# Mutating a minibinder against a Clostridium sigma-70 region 4 protein

A tyrosine sat at the center of the binding site, met by both helices of a 74-residue minibinder. It belonged to the target, an RNA polymerase sigma-70 region 4 domain-containing protein from Clostridium. All structures and binding outcomes here were computed rather than measured.

Target sequence: MNYSEVKNMLYNYKYLKIKLNDINLILNSNIDIGIDKEKLRSIKPIIENKLQIINNAIDVLDPKEKELVDYIFFNKGKNRHFAIKNNIDESTVGRRKRKIINKLTTLITQ

Starting binder: SESESEEDRAFLREFIKELEEDKRELRDDIRYLLSDDDDDPNDPDGRQALSNALEALAEVLRLIDQLFRALRRQ

Computed backbone of the complex, before any changes:
Amino acid sequence: MNYSEVKNMLYNYKYLKIKLNDINLILNSNIDIGIDKEKLRSIKPIIENKLQIINNAIDVLDPKEKELVDYIFFNKGKNRHFAIKNNIDESTVGRRKRKIINKLTTLITQ
Amino acid sequence: SESESEEDRAFLREFIKELEEDKRELRDDIRYLLSDDDDDPNDPDGRQALSNALEALAEVLRLIDQLFRALRRQ
């Protein structure tokens, strides 16, 4: 995975979790809701693997890095608001974001 | 067509309720992403984040529709 793909996965992380929960509810039900369950069974492990890869990489981050990831990527917080809250320049937030994505890209690519 | 049907309806209603909460969260994300206070209008990453949220919302809306159709059949 490259830098752009890792960034996209970080922004998509919350939505992957929602999708996985929905798939599990559908597959654990006996109700026919008009959805191809075989297709969902093939998709589920792909989503689980993506989430596992991200979770393993994030576990390596220090608490300050985890806080930024949670605020910016998972909760879609704006750089400006994070900067004000932490009393730092907005440009510093941008640099920290890029450093974190580069670190995660190295960890995931290995 | 008995207590099993009532259990199926209860399950479908709870699932819809969960999805309505997800819908609200996705709409909030989209509103926040459309608010350009960060002032990088040509940032491809911001556009990707918005595209991801819109796709997720579309999937949630389709699933809600399918669950309501299933509920009517119960």

Binder Leu26, Ala53 and Ala56 packed around that tyrosine, Tyr15. To one side, the target offered a hydrophobic patch of Leu25, Ile26, Ile31, Ile33 and Ile35; to the other, a basic loop carrying Lys76 and Lys78. Each mutant was built from and compared with the current lead, initially the starting binder.

## Phe15Met + Asp29Leu

This helix 1 pair was predicted to be tolerated, without displacing the current lead. Methionine kept the ring's contacts with target Leu25 and Ile26. Leucine traded a salt bridge to target Lys14 and a hydrogen bond to Tyr15 for packing on Tyr11 and Lys76, perhaps an even exchange in the shifted pose.

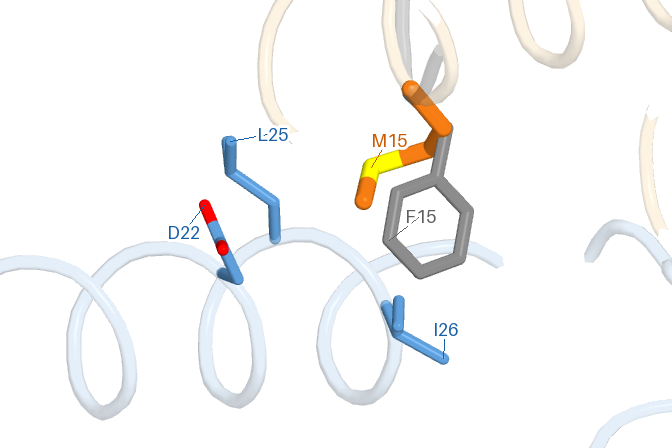
Phe15Met by target Asp22, Leu25 and Ile26, with the old binder laid onto the new pose (old side chain gray, new orange, target blue). Each close-up shows one of several predicted models, with close polar atoms joined by dashes; the description keeps to bonds found in a majority of the models.

## Asp29Tyr + Tyr32Gln

The calculation strongly disfavored this mutant. Binder position 29 lost its salt bridge to target Lys14. Nearby, Tyr32 had lain along target Lys76, Gly77 and Lys78 and hydrogen-bonded to His81, whereas glutamine reached only Lys76. Either loss could have mattered.

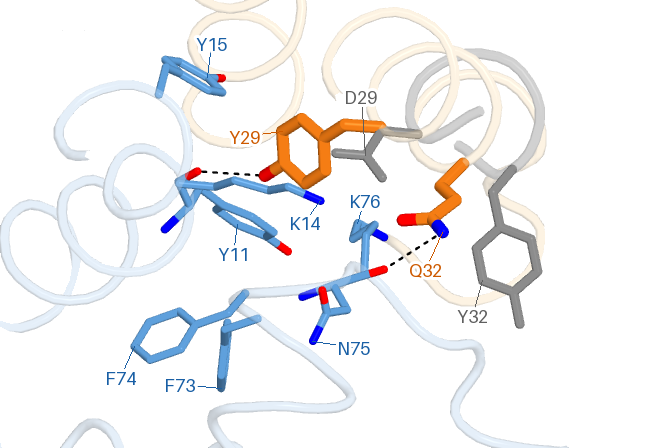
Asp29Tyr + Tyr32Gln near target Tyr11, Lys14, Tyr15 and Lys76.

## Asp8Leu

Leucine early in helix 1 was predicted to be damaging. Both side chains rested on target Ile31, seemingly a good partner for leucine, so the contacts did not explain the result.

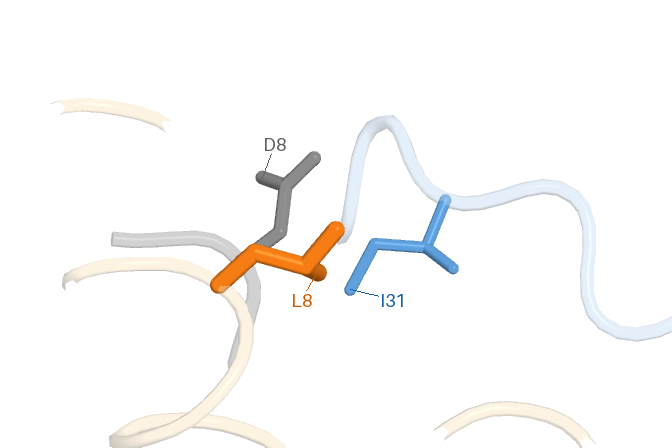
Asp8Leu beside target Ile31.

## Asp8Met + Asp22Met

These methionines were heavily disfavored by the calculation. They preserved packing on target Ile31 and Ile18, respectively, and removed a like charge near the target's own Asp22. However, binder Glu25 lost its salt bridge to target Lys14, possibly part of the cost.

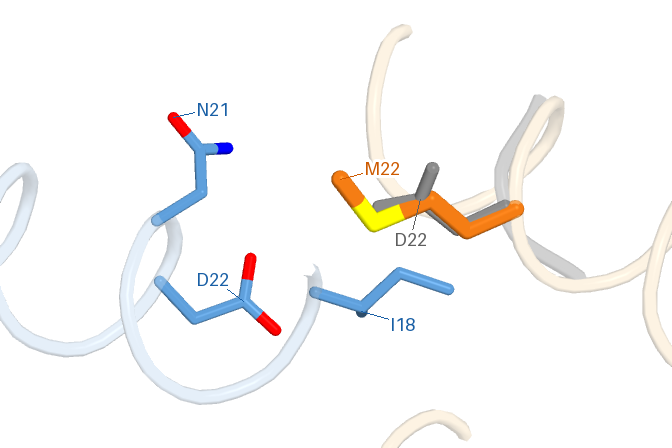
Asp22Met with target Ile18, Asn21 and Asp22.

## Ala53Arg

This helix 2 mutation was predicted to be severely damaging. Alanine had fitted against target Tyr15; arginine instead hydrogen-bonded to Asn12 and the Tyr11 backbone, while binder Asn52 also lost touch with Tyr15. The new bonds apparently could not replace a small residue's close fit.

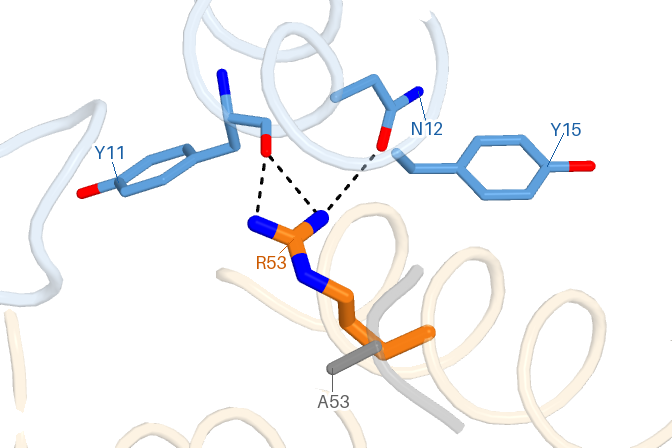
Ala53Arg among target Tyr11, Asn12 and Tyr15.

## Ala53Trp + Ala70Leu

Enlarging both alanines was strongly disfavored by the calculation. Tryptophan kept contact with target Tyr15 and reached Lys76, while leucine stayed on Ile33. The pose shifted, however, and binder Phe11 left target Leu25, suggesting that added bulk disturbed distant packing.

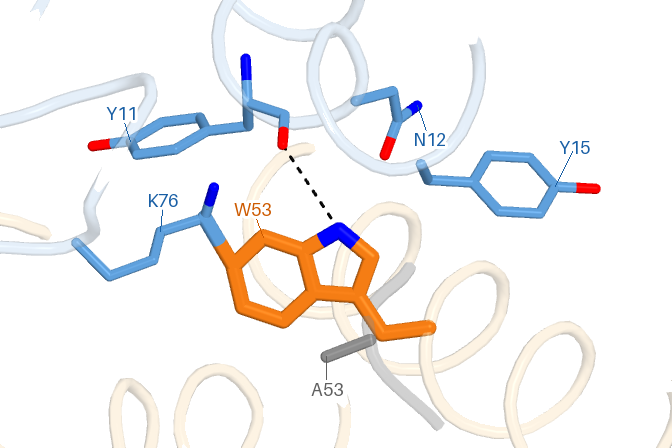
Ala53Trp with target Tyr11, Asn12, Tyr15 and Lys76.

## Asp39Ser

Serine in the loop between the binder's helices was predicted to be neutral and was not kept. Neither side chain contacted the target steadily, so there was probably little to lose.

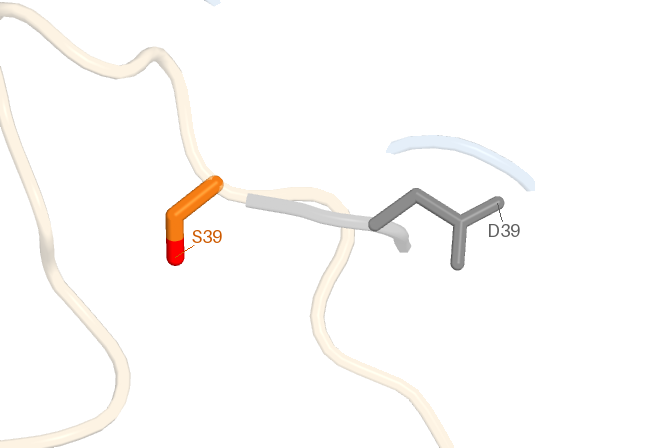
Asp39Ser, with the old binder laid onto the new pose and no target residue close enough to draw.

## Leu26Glu + Ala53Leu

This combination was predicted to be highly damaging. Both original residues had touched target Tyr15, from opposite helices. No reliable pose emerged for the mutant, so a buried charge and crowding remained only plausible causes.

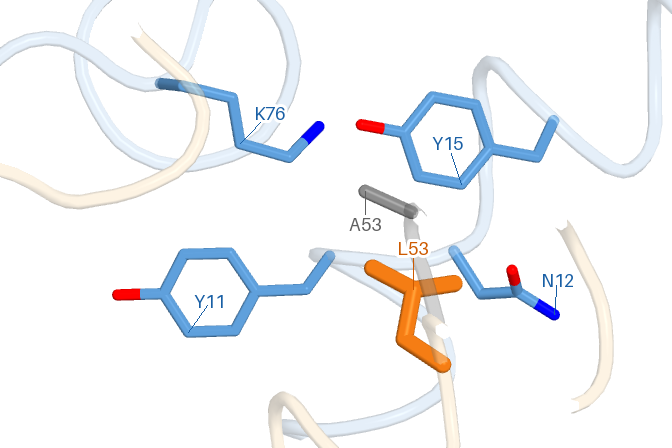
Ala53Leu laid onto the earlier pose, near target Tyr11, Asn12, Tyr15 and Lys76.

## Asp22Glu + Asn52Val

The calculation was indifferent to this pair, and the current lead stood. Glutamate still lay on target Ile18, close to the like charge of target Asp22. On helix 2, valine gave up a hydrogen bond to target Asn8 but added packing on Tyr11, which may have compensated.

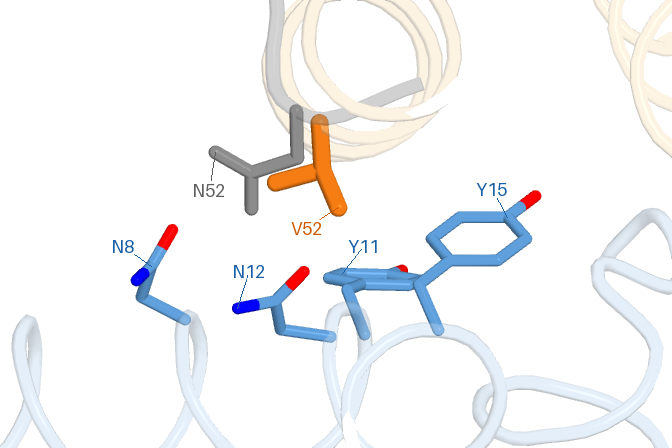
Asn52Val among target Asn8, Tyr11, Asn12 and Tyr15.

## Glu18Val + Asp45Tyr

Together these were predicted to be damaging. Valine on helix 1 could not make glutamate's hydrogen bond to target Asn21. In the binder loop, tyrosine replaced a salt bridge to target Lys7 with packing on Lys7 and Asn8. The two effects could not be separated.

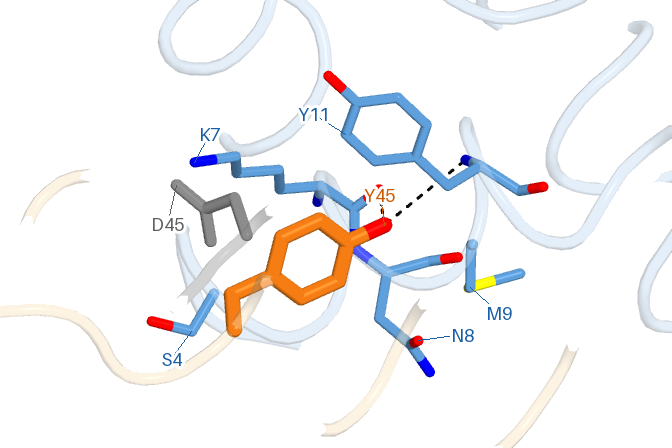
Asp45Tyr near target Lys7, Asn8 and Tyr11.

## Gln74Met

Changing the binder's last residue was predicted to be tolerated but was not carried forward. Glutamine had only grazed target Ile31, and methionine found no lasting partner.

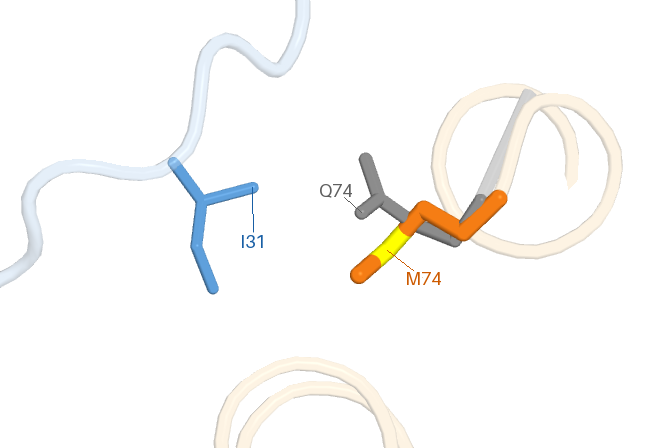
Gln74Met near target Ile31.

## Leu63Val

The calculation disfavored this shortening on helix 2. Leucine had reached target Asp22 and Ile26, whereas valine touched Ile35 instead, and binder Phe11 lost target Leu25. Leucine's length probably helped fill the hydrophobic patch.

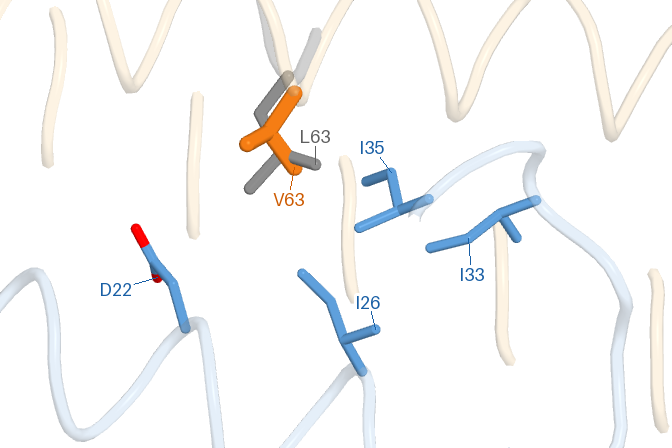
Leu63Val with target Asp22, Ile26, Ile33 and Ile35.

## Glu18Arg + Tyr32Leu

This helix 1 pair was predicted to be advantageous and became the current lead. Arginine lost the hydrogen bond to target Asn21 and merely brushed Leu25. Leucine gave up target His81 but stayed on Lys76 and Lys78, with a backbone hydrogen bond to the latter. Target Lys76 also gained a salt bridge from binder Asp29 and packing from binder Leu33, suggesting a closer fit to the basic loop.

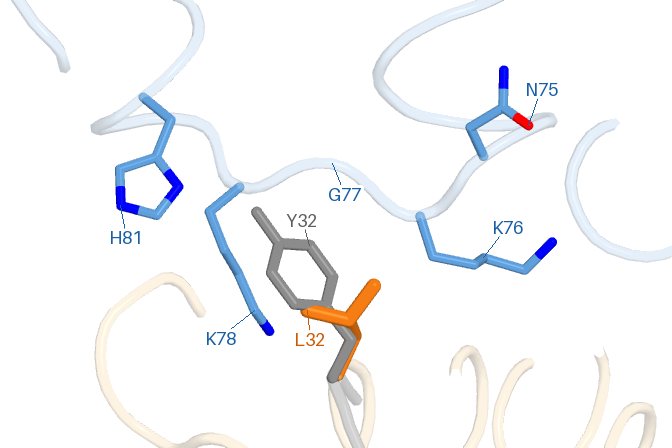
Tyr32Leu against target Lys76, Gly77, Lys78 and His81.

## Arg18Ser

Serine was predicted to be tolerated, and the current lead kept arginine. A faint contact with target Leu25 became a faint one with Asn21. The preceding gain therefore probably came from binder Leu32 or the removal of Glu18, rather than from arginine itself.

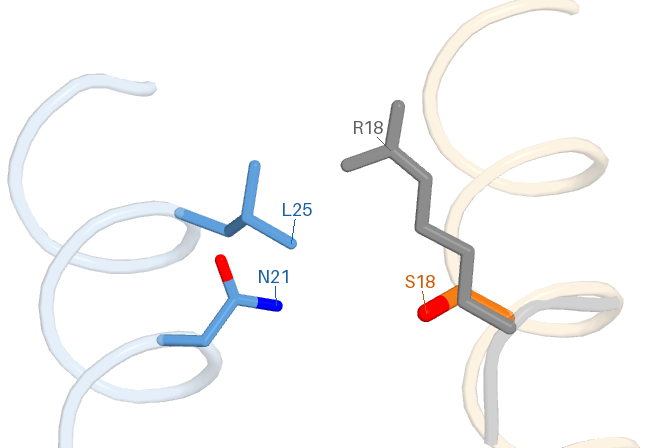
Arg18Ser near target Asn21 and Leu25.

## Asp38Glu + Asp45Gln

These loop mutations left the prediction essentially unchanged and were not retained. Binder position 38 released target Lys78 and Asn79, but binder Asp39 picked up Asn79, perhaps compensating. Binder position 45 moved from target Lys7 to Tyr11.

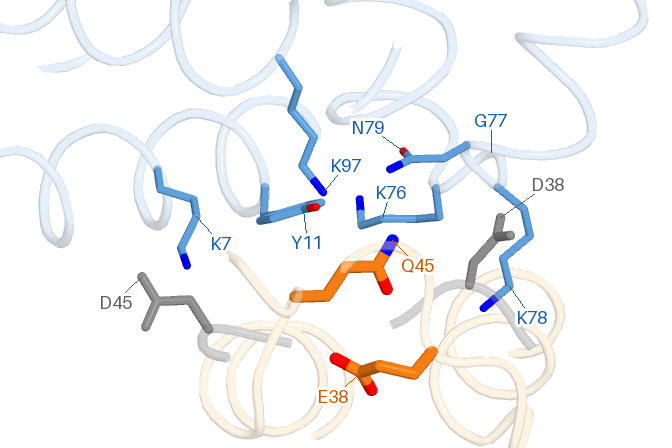
Asp38Glu + Asp45Gln with target Lys7, Tyr11, Lys78 and Asn79.

## Leu32Val + Leu63Lys

Replacing both leucines was disfavored by the calculation. Valine kept target Lys76 but lost Lys78. Lysine formed a salt bridge with target Asp22 but left Ile26, as the earlier Leu63Val had. Charge pairing apparently did not offset the lost contacts.

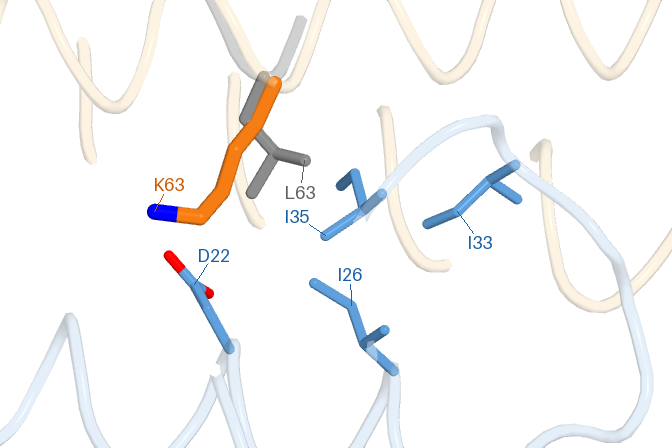
Leu63Lys with target Asp22, Ile26, Ile33 and Ile35.

## Asp38Ser

This loop mutant was predicted to be tolerated, leaving the current lead in place. Serine lost target Lys78 and Asn79 and scarcely reached Arg80. Any relief from repulsion by target Glu90 may have been cancelled as binder Asp39 approached it instead.

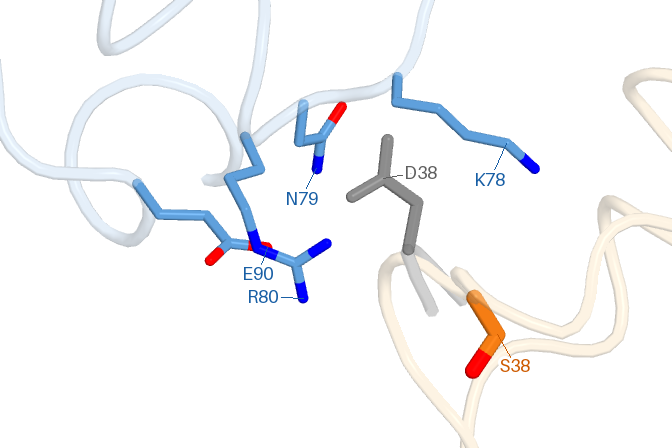
Asp38Ser near target Lys78, Asn79, Arg80 and Glu90.

## Gln48Lys

The calculation neither favored nor disfavored this helix 2 mutation, which was not kept. Both long side chains lay against target Asn8, and the added charge formed no salt bridge.

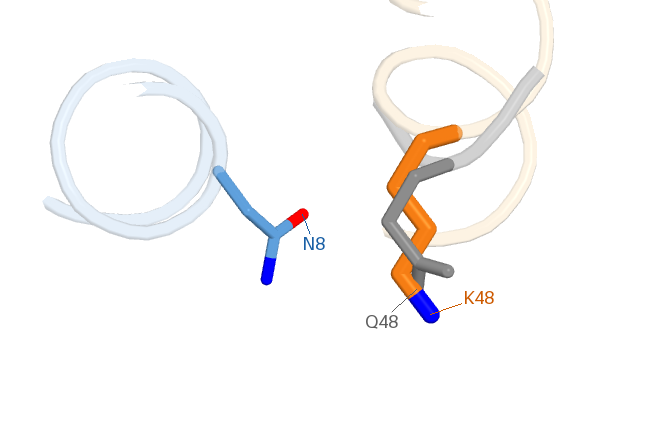
Gln48Lys beside target Asn8.

## Asp45Pro

Proline in the binder loop was favored by the calculation and joined the current lead. It packed on target Tyr11 rather than Lys7, while binder Asp29 gained packing on target Tyr15 and binder Asp38 on target Arg80. Glutamine had also reached Tyr11 without a gain, albeit in a double mutant, so proline's restriction of the backbone may have been what helped.

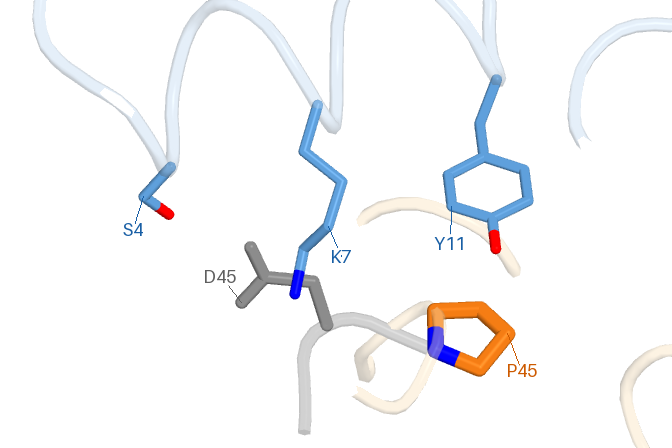
Asp45Pro with target Ser4, Lys7 and Tyr11.

## Glu18Arg + Tyr32Leu + Asp45Pro

The best design carried these three mutations. It was predicted to improve on the starting binder, and its interface was modelled with confidence.

Final binder: SESESEEDRAFLREFIKRLEEDKRELRDDIRLLLSDDDDDPNDPPGRQALSNALEALAEVLRLIDQLFRALRRQ

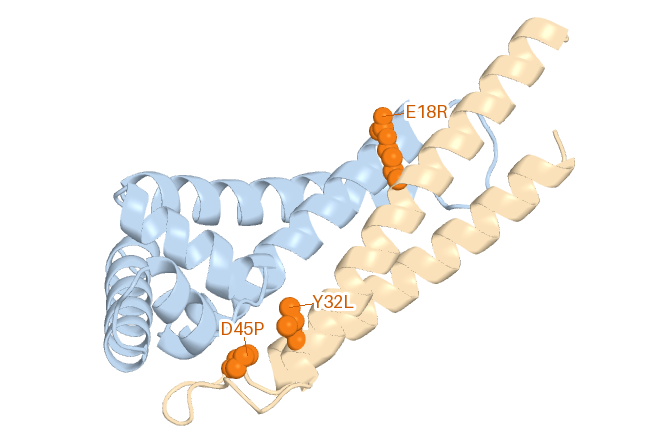
The final complex, target pale blue and binder pale orange, with the Glu18Arg, Tyr32Leu and Asp45Pro side chains as orange spheres.

## What this target wanted from a binder

At the center, the predictions favored a snug fit around target Tyr15, supplied by binder Leu26, Ala53 and Ala56. Binder Phe11, Phe15, Leu63 and Leu67 covered the hydrophobic patch, with leucine preferred to valine at 63.

Elsewhere, the favored design set Leu32 against the target's basic loop and a rigid Pro45 against target Tyr11. Acidic residues met the target's positive charges: binder Glu25 and Asp29 paired with target Lys14, and binder Asp39, Asp40 and Asp43 with target Lys78, Lys97, Arg98 and Lys7. Not every charge appeared essential, since binder positions 29, 38 and 39 each accepted an uncharged residue in some earlier mutant.

The predictions argued most consistently against enlarging binder Ala53, as every mutant that did so fared far worse. They also cautioned against hydrophobic replacements for binder Asp8, and against side chains at 63 that gave up target Ile26.